Interviewer: An arginine juts from a helix of our target, an HTH cro/C1-type domain-containing protein, and both helices of a 68-residue minibinder gather around it.

The target sequence is: MFPERLRALRRGQNITLEKLAEGLNQQFKPDKEHENTASQIGNWERGARTPSFVEVRKLAEYFDVTMDYLAGKTERDEYDLGRLFLSGKQLTFNELNISSQDRYEIYQLINGYLHGKGQRKPTPSRKNHSEELDLDLHLD

The starting binder is: SLSEEEREAYYEQEIEKKFDYLNEKHKSSPSKEIDKAIVEIYNLQDEGKSKEFIAKEAQKKVDKLKAQ

Folding the sequences together gives this model.
């Protein structure tokens, strides 16, 4: 969880640390030993303490965001398709499942389209001695 | 200038020291007064007060606790 995202979510709803603690306790009704406090939340936002998985899940549910967003794996309003295709997440397109083989081929189609029609001439085989030679040849 | 950046870094470091002191003190001897002091420092940050102002207010809270 990125402390800055928690702070942005709380400040974006214009609530104090105390109100957030009250809201969490009202929604999840923990026992007394597990009640959230304003100082606990403040320490999370400062990055001084790391919340447990359970606390992160409660925050995600409270703010109606994904745990991936709160943990900082995705941009707020932006997705990088390249990163998404390489993430290992299950993907669909118009309700069609994208298999691992399809994912690789679709990634290459997108990459080829975006880098245009002027593709490099056939790759010389001698580049096998160079690390990352195929990736280097795709920089055009 | 460099001195302005050094002053801001100094006060930011002072704020962190006061948080660390208050949290350690609260852990060893839990107290609503210490908890309130921590929250008030955070609330000053939410209000957008300068780091110099927040550091000085945090020092006052620590000094008050030590005088008890």
């Amino acid at each position: 969880m990125f402390p800055e995202r928690l702070r942005a979510l709380r400040r974006g709803q214009n609530i104090t640390l105390e109100k957030l603690a009250e809201g969490l306790n009202q929604q999840f009704k923990p026992d007394k030993e597990h009640e959230n406090t304003a100082s606990q939340i403040g320490n999370w936002e400062r990055g001084a303490r790391t919340p447990s998985f359970v606390e992160v899940r409660k925050l995600a549910e409270y703010f109606d965001v994904t745990m991936d967003y709160l943990a900082g794996k995705t941009e707020r309003d932006e997705y990088d398709l390249g990163r998404l295709f390489l993430s290992g997440k299950q993907l669909t397109f118009n309700e069609l499942n994208i298999s691992s083989q399809d994912r690789y081929e679709i990634y290459q189609l997108i990459n080829g389209y975006l880098h245009g029609k002027g593709q490099r001439k056939p790759t010389p085989s001698r580049k096998n001695h160079s690390e990352e030679l195929d990736l280097d040849l795709h920089l055009d | 200038s460099l001195s302005e950046e050094e002053r801001e870094a100094y006060y930011e470091q002072e704020i962190e020291k006061k948080f660390d002191y208050l949290n350690e003190k609260h852990k060893s001897s839990p107290s609503k007064e210490i908890d309130k002091a921590i929250v008030e420092i955070y609330n000053l940050q939410d209000e957008g007060k300068s780091k110099e102002f927040i550091a000085k207010e945090a020092q006052k809270k620590v000094d008050k606790l030590k005088a008890q």

What surrounds that arginine?

Designer: That is target Arg46, met by binder Glu16, Phe19 and Asp20 from the first helix and Tyr42 from the second. Every structure and outcome here is a computer prediction, with nothing measured in a lab.

Interviewer: Take F19L, where binder Phe19 rests against target Arg46. Would this mutant be predicted to bind less well than the starting design?

Designer: No, about as well, so Phe19 stays. Leucine still lies against Arg46, although binder Tyr42 loses its hydrogen bond to the backbone of target Gly42. An aromatic ring seems optional here.

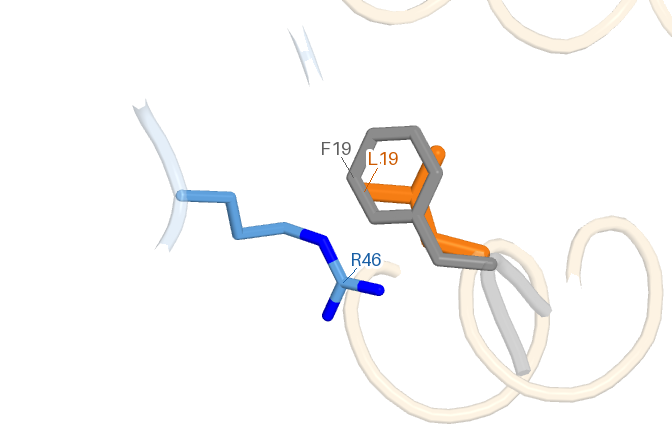
F19L beside target Arg46, with the old side chain gray, the new one orange and the target residue blue. Here and below, any dashes link polar atoms that lie close in one sampled model; the text goes by what most predictions agree on, which may be fewer bonds.

Interviewer: Y42L replaces binder Tyr42, which touches target Leu17, Gly42 and Arg46 and hydrogen-bonds to Gly42, Asn43 and Arg46. Is it something I'd regret ordering?

Designer: Probably; predicted binding gets far worse. The mutant has no reliable placement on the target. Leucine may be too short to cover the surface that the ring spans.

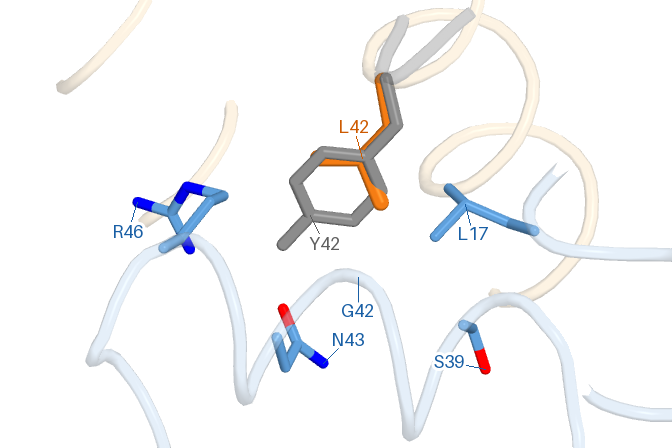
Y42L among target Leu17, Gly42, Asn43 and Arg46.

Interviewer: Y42F keeps that ring and removes its hydrogen-bonding hydroxyl. Does predicted binding rise?

Designer: Yes, it rises, making this the best design so far. Binder Phe42 sits against target Leu17, Gly42, Asn43 and Arg46 without the hydrogen bonds. The ring is probably what matters: glycine has no side chain, which leaves room for a flat group against the target helix.

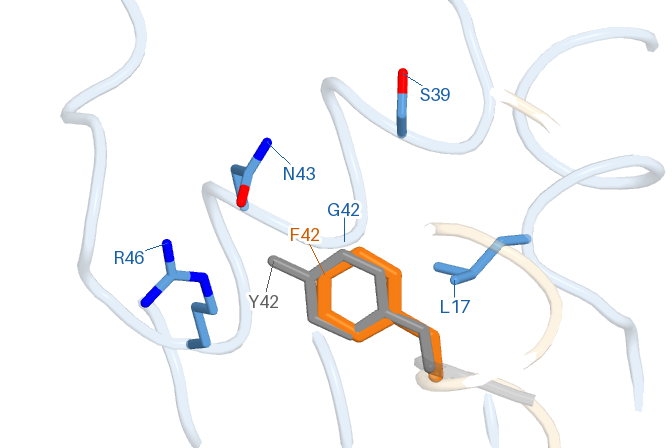
Y42F among target Leu17, Gly42, Asn43 and Arg46.

Interviewer: Building on that, N23L+F42L changes the ring along with binder Asn23, a first-helix residue that hydrogen-bonds to target Asn43. Would you expect weaker binding?

Designer: Yes, far weaker in the prediction, with no convincing complex. The mutations can't be separated, though leucine's earlier showing at position 42 suggests that losing the ring could be enough.

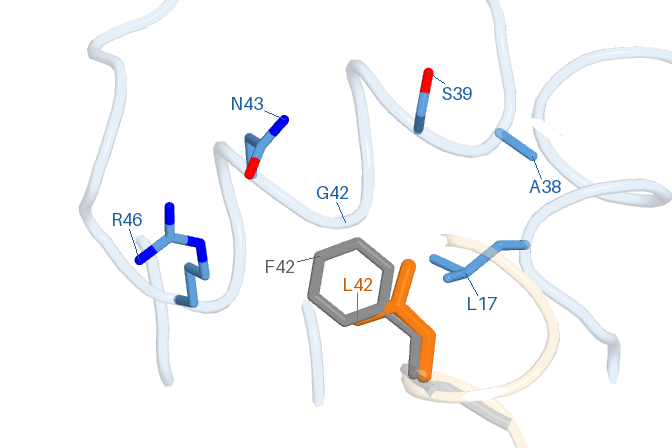
F42L overlaid on the earlier design's pose, near target Leu17, Gly42, Asn43 and Arg46.

Interviewer: N23Y changes only binder Asn23, the partner of target Asn43. Would I regret ordering it?

Designer: Probably; modelled binding is much worse, and the binder's position becomes uncertain. Tyrosine may be too bulky for a spot where a small amide makes a hydrogen bond.

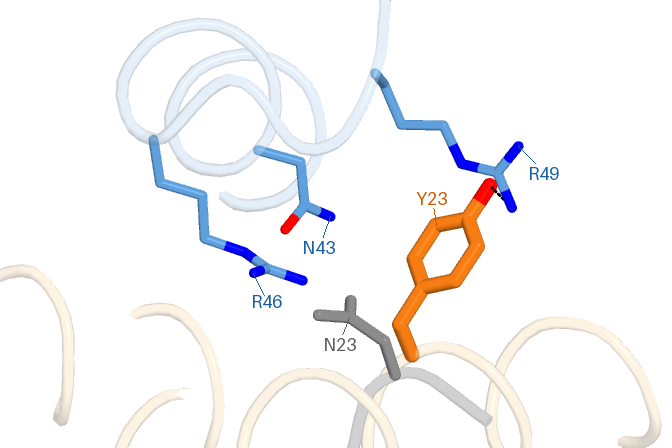
N23Y near target Asn43, Arg46 and Arg49.

Interviewer: E40D shortens binder Glu40, on the second helix, which has no consistent contact with the target. Tell me whether binding rises.

Designer: Yes, it is predicted to rise, and E40D is carried forward with Y42F. Aspartate makes no lasting contact either, so the contacts don't explain the gain.

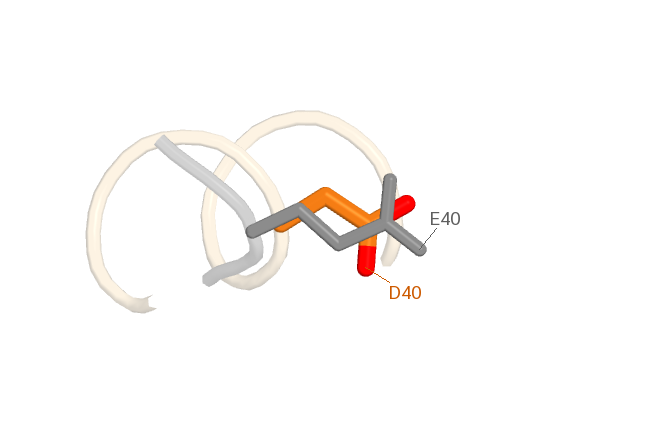
E40D, with no target residue close enough to draw.

Interviewer: On this new background, consider F19L again, with binder Phe19 still against target Arg46. Would it bind less well than the best design so far?

Designer: No, it is expected to bind about as well, and Phe19 remains. Leucine keeps the Arg46 contact, while target Ser39 touches binder Phe42 in place of Ile38. Either hydrophobic side chain seems to serve.

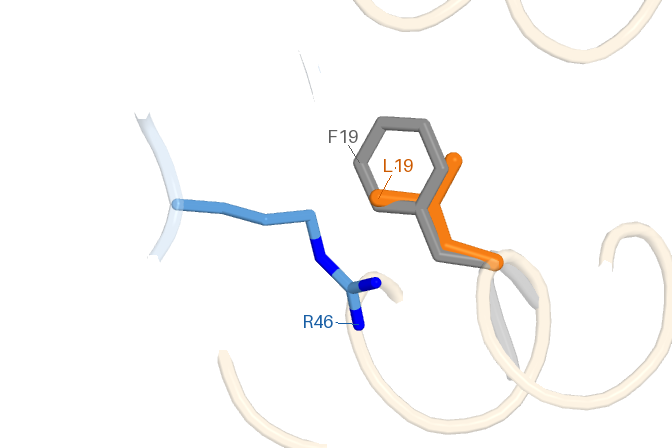
F19L next to target Arg46.

Interviewer: Q45W+D46Q alters the second helix. Binder Gln45 grazes target Arg7, while Asp46 forms salt bridges with target Arg7 and Arg10 and meets Arg11 through packing and a backbone hydrogen bond. Is this an order I'd regret?

Designer: Probably; computed binding drops sharply, and no dependable arrangement emerges. Removing a negative charge beside clustered arginines is a plausible cause, but the bulky tryptophan could contribute.

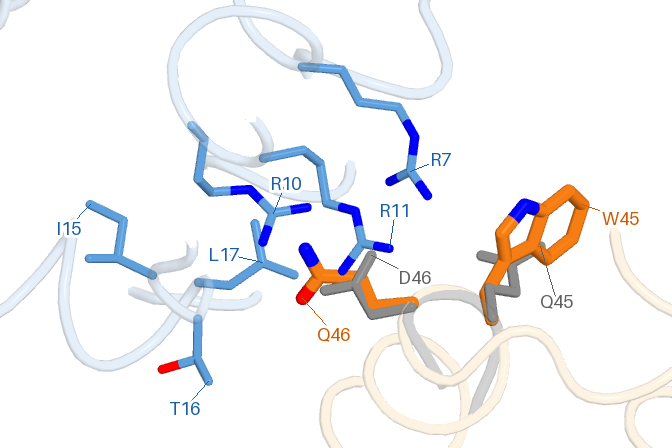
Q45W+D46Q overlaid on the earlier design's pose, near target Arg7, Arg10 and Arg11.

Interviewer: D20F+D46Y replaces that same binder Asp46 and also Asp20, which forms a salt bridge with target Arg46. Does binding go up?

Designer: No, it is predicted to fall steeply, leaving no trustworthy complex to inspect. Aromatic rings can stack on arginine, but apparently these can't stand in for the charge pairing. I can't say which mutation costs more.

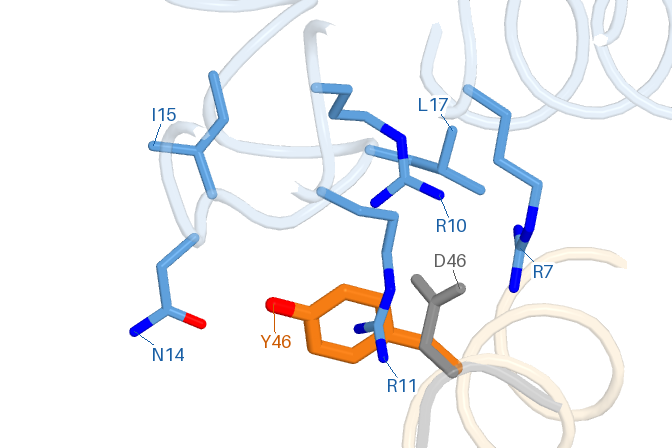
D46Y overlaid on the earlier design's pose, near target Arg7, Arg10 and Arg11.

Interviewer: N43R changes the binder's own Asn43, on the second helix, which only brushes target Glu18. Would that bind less well?

Designer: Yes, less well by the prediction, even though the new arginine forms a salt bridge with Glu18. The contacts don't account for the loss. Perhaps extra positive charge is unwelcome near such an arginine-rich surface.

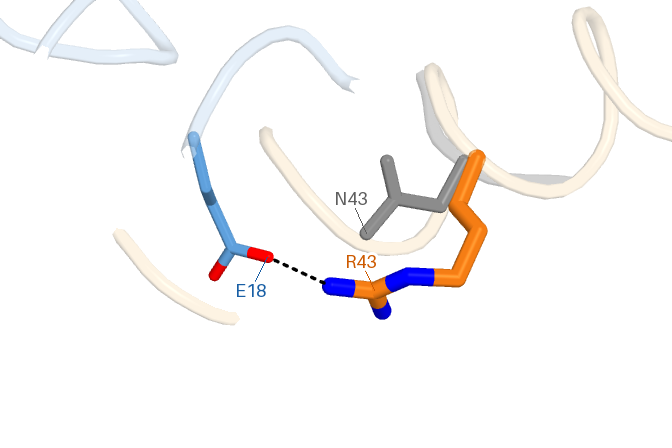
N43R beside target Glu18.

Interviewer: F19D puts an acid where binder Phe19 leans on target Arg46. Would I be sorry I ordered it?

Designer: Probably; predicted binding is far poorer, with no settled pose. Since leucine is tolerated and aspartate isn't, this position likely supplies hydrophobic cover for the arginine. Binder Glu16 and Asp20 already provide negative charge nearby.

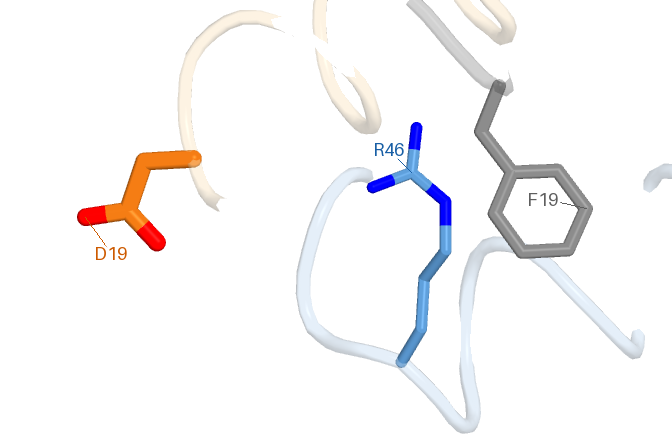
F19D overlaid on the earlier design's pose, beside target Arg46.

Interviewer: V39L enlarges binder Val39, a second-helix residue nestled against target Glu18, Ala38 and Ser39. Does binding rise?

Designer: No, modelled binding falls a long way, and the binder can't be placed with confidence. Valine seems to fit a tight space, where a longer side chain could hold the helices apart.

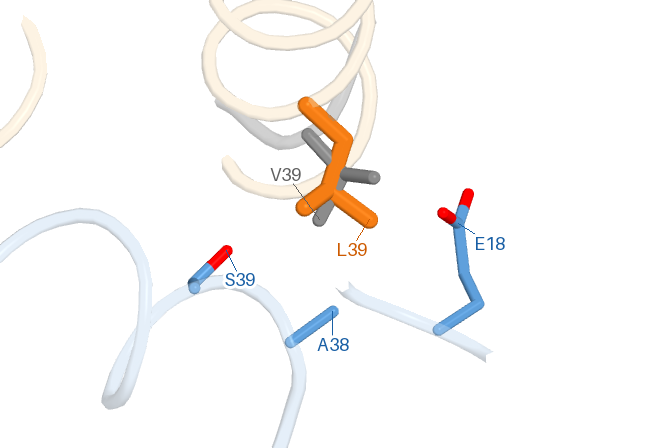
V39L near target Glu18, Ala38 and Ser39.

Interviewer: Next door, I38L swaps binder Ile38, which lies against target Ser39, for its isomer. Would the mutant bind less well?

Designer: Yes, it is predicted to bind far less well. Leucine still touches Ser39, so the contacts offer no explanation. Isoleucine branches closer to the backbone, and its exact shape may matter to the fit.

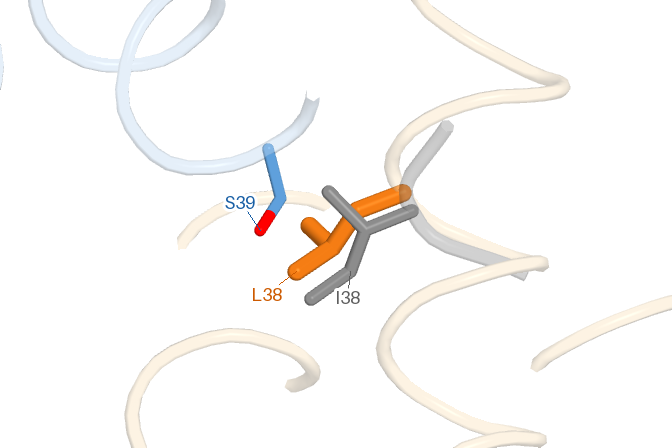
I38L beside target Ser39.

Interviewer: In K27D+D35E, binder Lys27 on the first helix has no regular target partner, and Asp35 on the second hydrogen-bonds to target Ser39. Would I regret ordering the pair?

Designer: No, it improves predicted binding and becomes the best design so far. Binder Asp27 gains a salt bridge with target Arg49, and Glu35 hydrogen-bonds to both the side chain and backbone of Ser39. The charge reversal, the longer reach or both could be responsible.

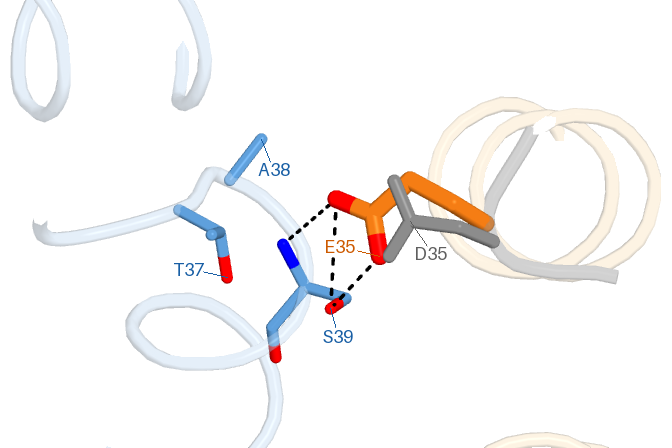
D35E near target Thr37, Ala38 and Ser39.

Interviewer: From there, take F42A+Q45F. Binder Phe42 covers target Leu17, Gly42, Asn43 and Arg46, while binder Gln45 skims target Arg7 and Arg11. Tell me whether binding rises.

Designer: No, computed binding falls heavily. Ala42 hardly reaches Leu17 and Arg46, and Phe45 only grazes Arg7. Binder Glu16 and Asp20 also lose their salt bridges to target Arg46, and Glu35 its bond to the target Ser39 backbone. The ring at 42 may brace the wider interface, though F45 isn't cleared of blame.

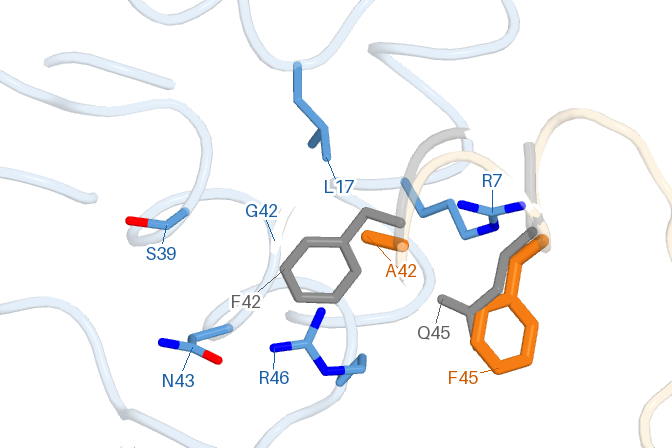
F42A+Q45F near target Arg7, Leu17, Gly42, Asn43 and Arg46.

Interviewer: E35L replaces binder Glu35, with its hydrogen bonds to target Ser39. Would it bind less well than the best design so far?

Designer: Yes, far less well in the prediction, which yields no credible docking. Leucine's side chain can't accept hydrogen bonds, so losing that polar attachment is the likely reason.

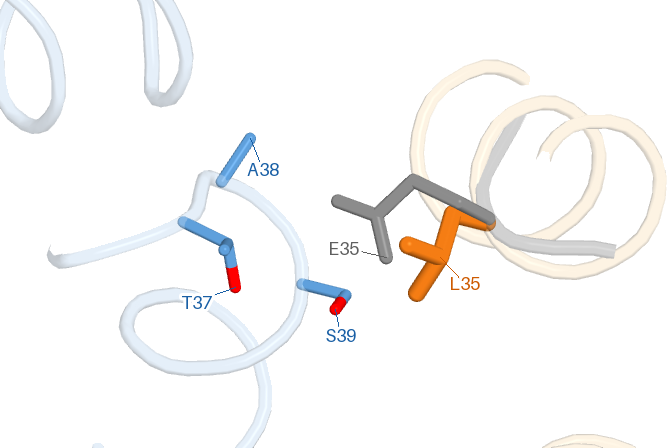
E35L overlaid on the earlier design's pose, near target Thr37, Ala38 and Ser39.

Interviewer: I38V trims a carbon from binder Ile38, where it meets target Ser39. Is that one I'd regret ordering?

Designer: Probably; expected binding gets worse. Valine scarcely reaches Ser39, and binder Glu35 loses its hydrogen bond to that residue's backbone. Together with I38L, this suggests that both isoleucine's length and its branching matter.

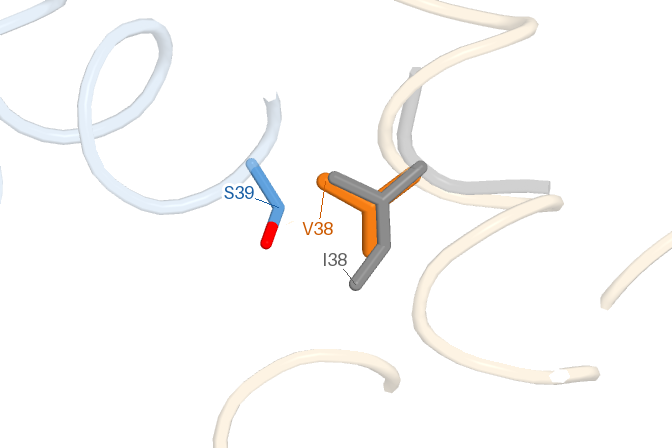
I38V beside target Ser39.

Interviewer: Which design comes out best overall?

Designer: The one carrying K27D+D35E+E40D+Y42F. It is predicted to bind far better than the start, with a confidently modelled interface.

Its sequence is: SLSEEEREAYYEQEIEKKFDYLNEKHDSSPSKEIEKAIVDIFNLQDEGKSKEFIAKEAQKKVDKLKAQ

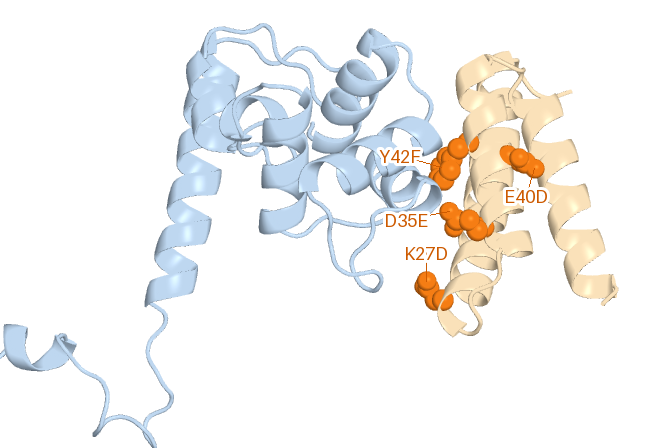
The whole final complex, with the target pale blue, the binder pale orange and the side chains that differ from the start as orange spheres.

Interviewer: So what does this target want from a binder?

Designer: The predictions favor a closely fitted hydrophobic center with acids around it. At the center, binder position 42 calls for an aromatic ring, preferably phenylalanine, over target Leu17, Gly42, Asn43 and Arg46. Binder Ile38 and Val39 suit the surface around target Ser39, and position 19 takes phenylalanine or leucine against target Arg46.

Around them, binder Glu16 and Asp20 pair with target Arg46, binder Asp27 with target Arg49, and binder Asp46 with target Arg7, Arg10 and Arg11, although no mutant isolates any of these acids. Binder Asn23 hydrogen-bonds to target Asn43 and rests against Arg49, while binder Glu35 holds target Ser39. Aspartate is also preferred at binder position 40, for no visible reason.

On the binder, the predictions argue against losing the ring at 42, reshaping 38 or 39, or swapping interface acids for neutral residues. They also disfavor aspartate at 19, tyrosine at 23 and arginine at 43, even though that arginine gains a salt bridge.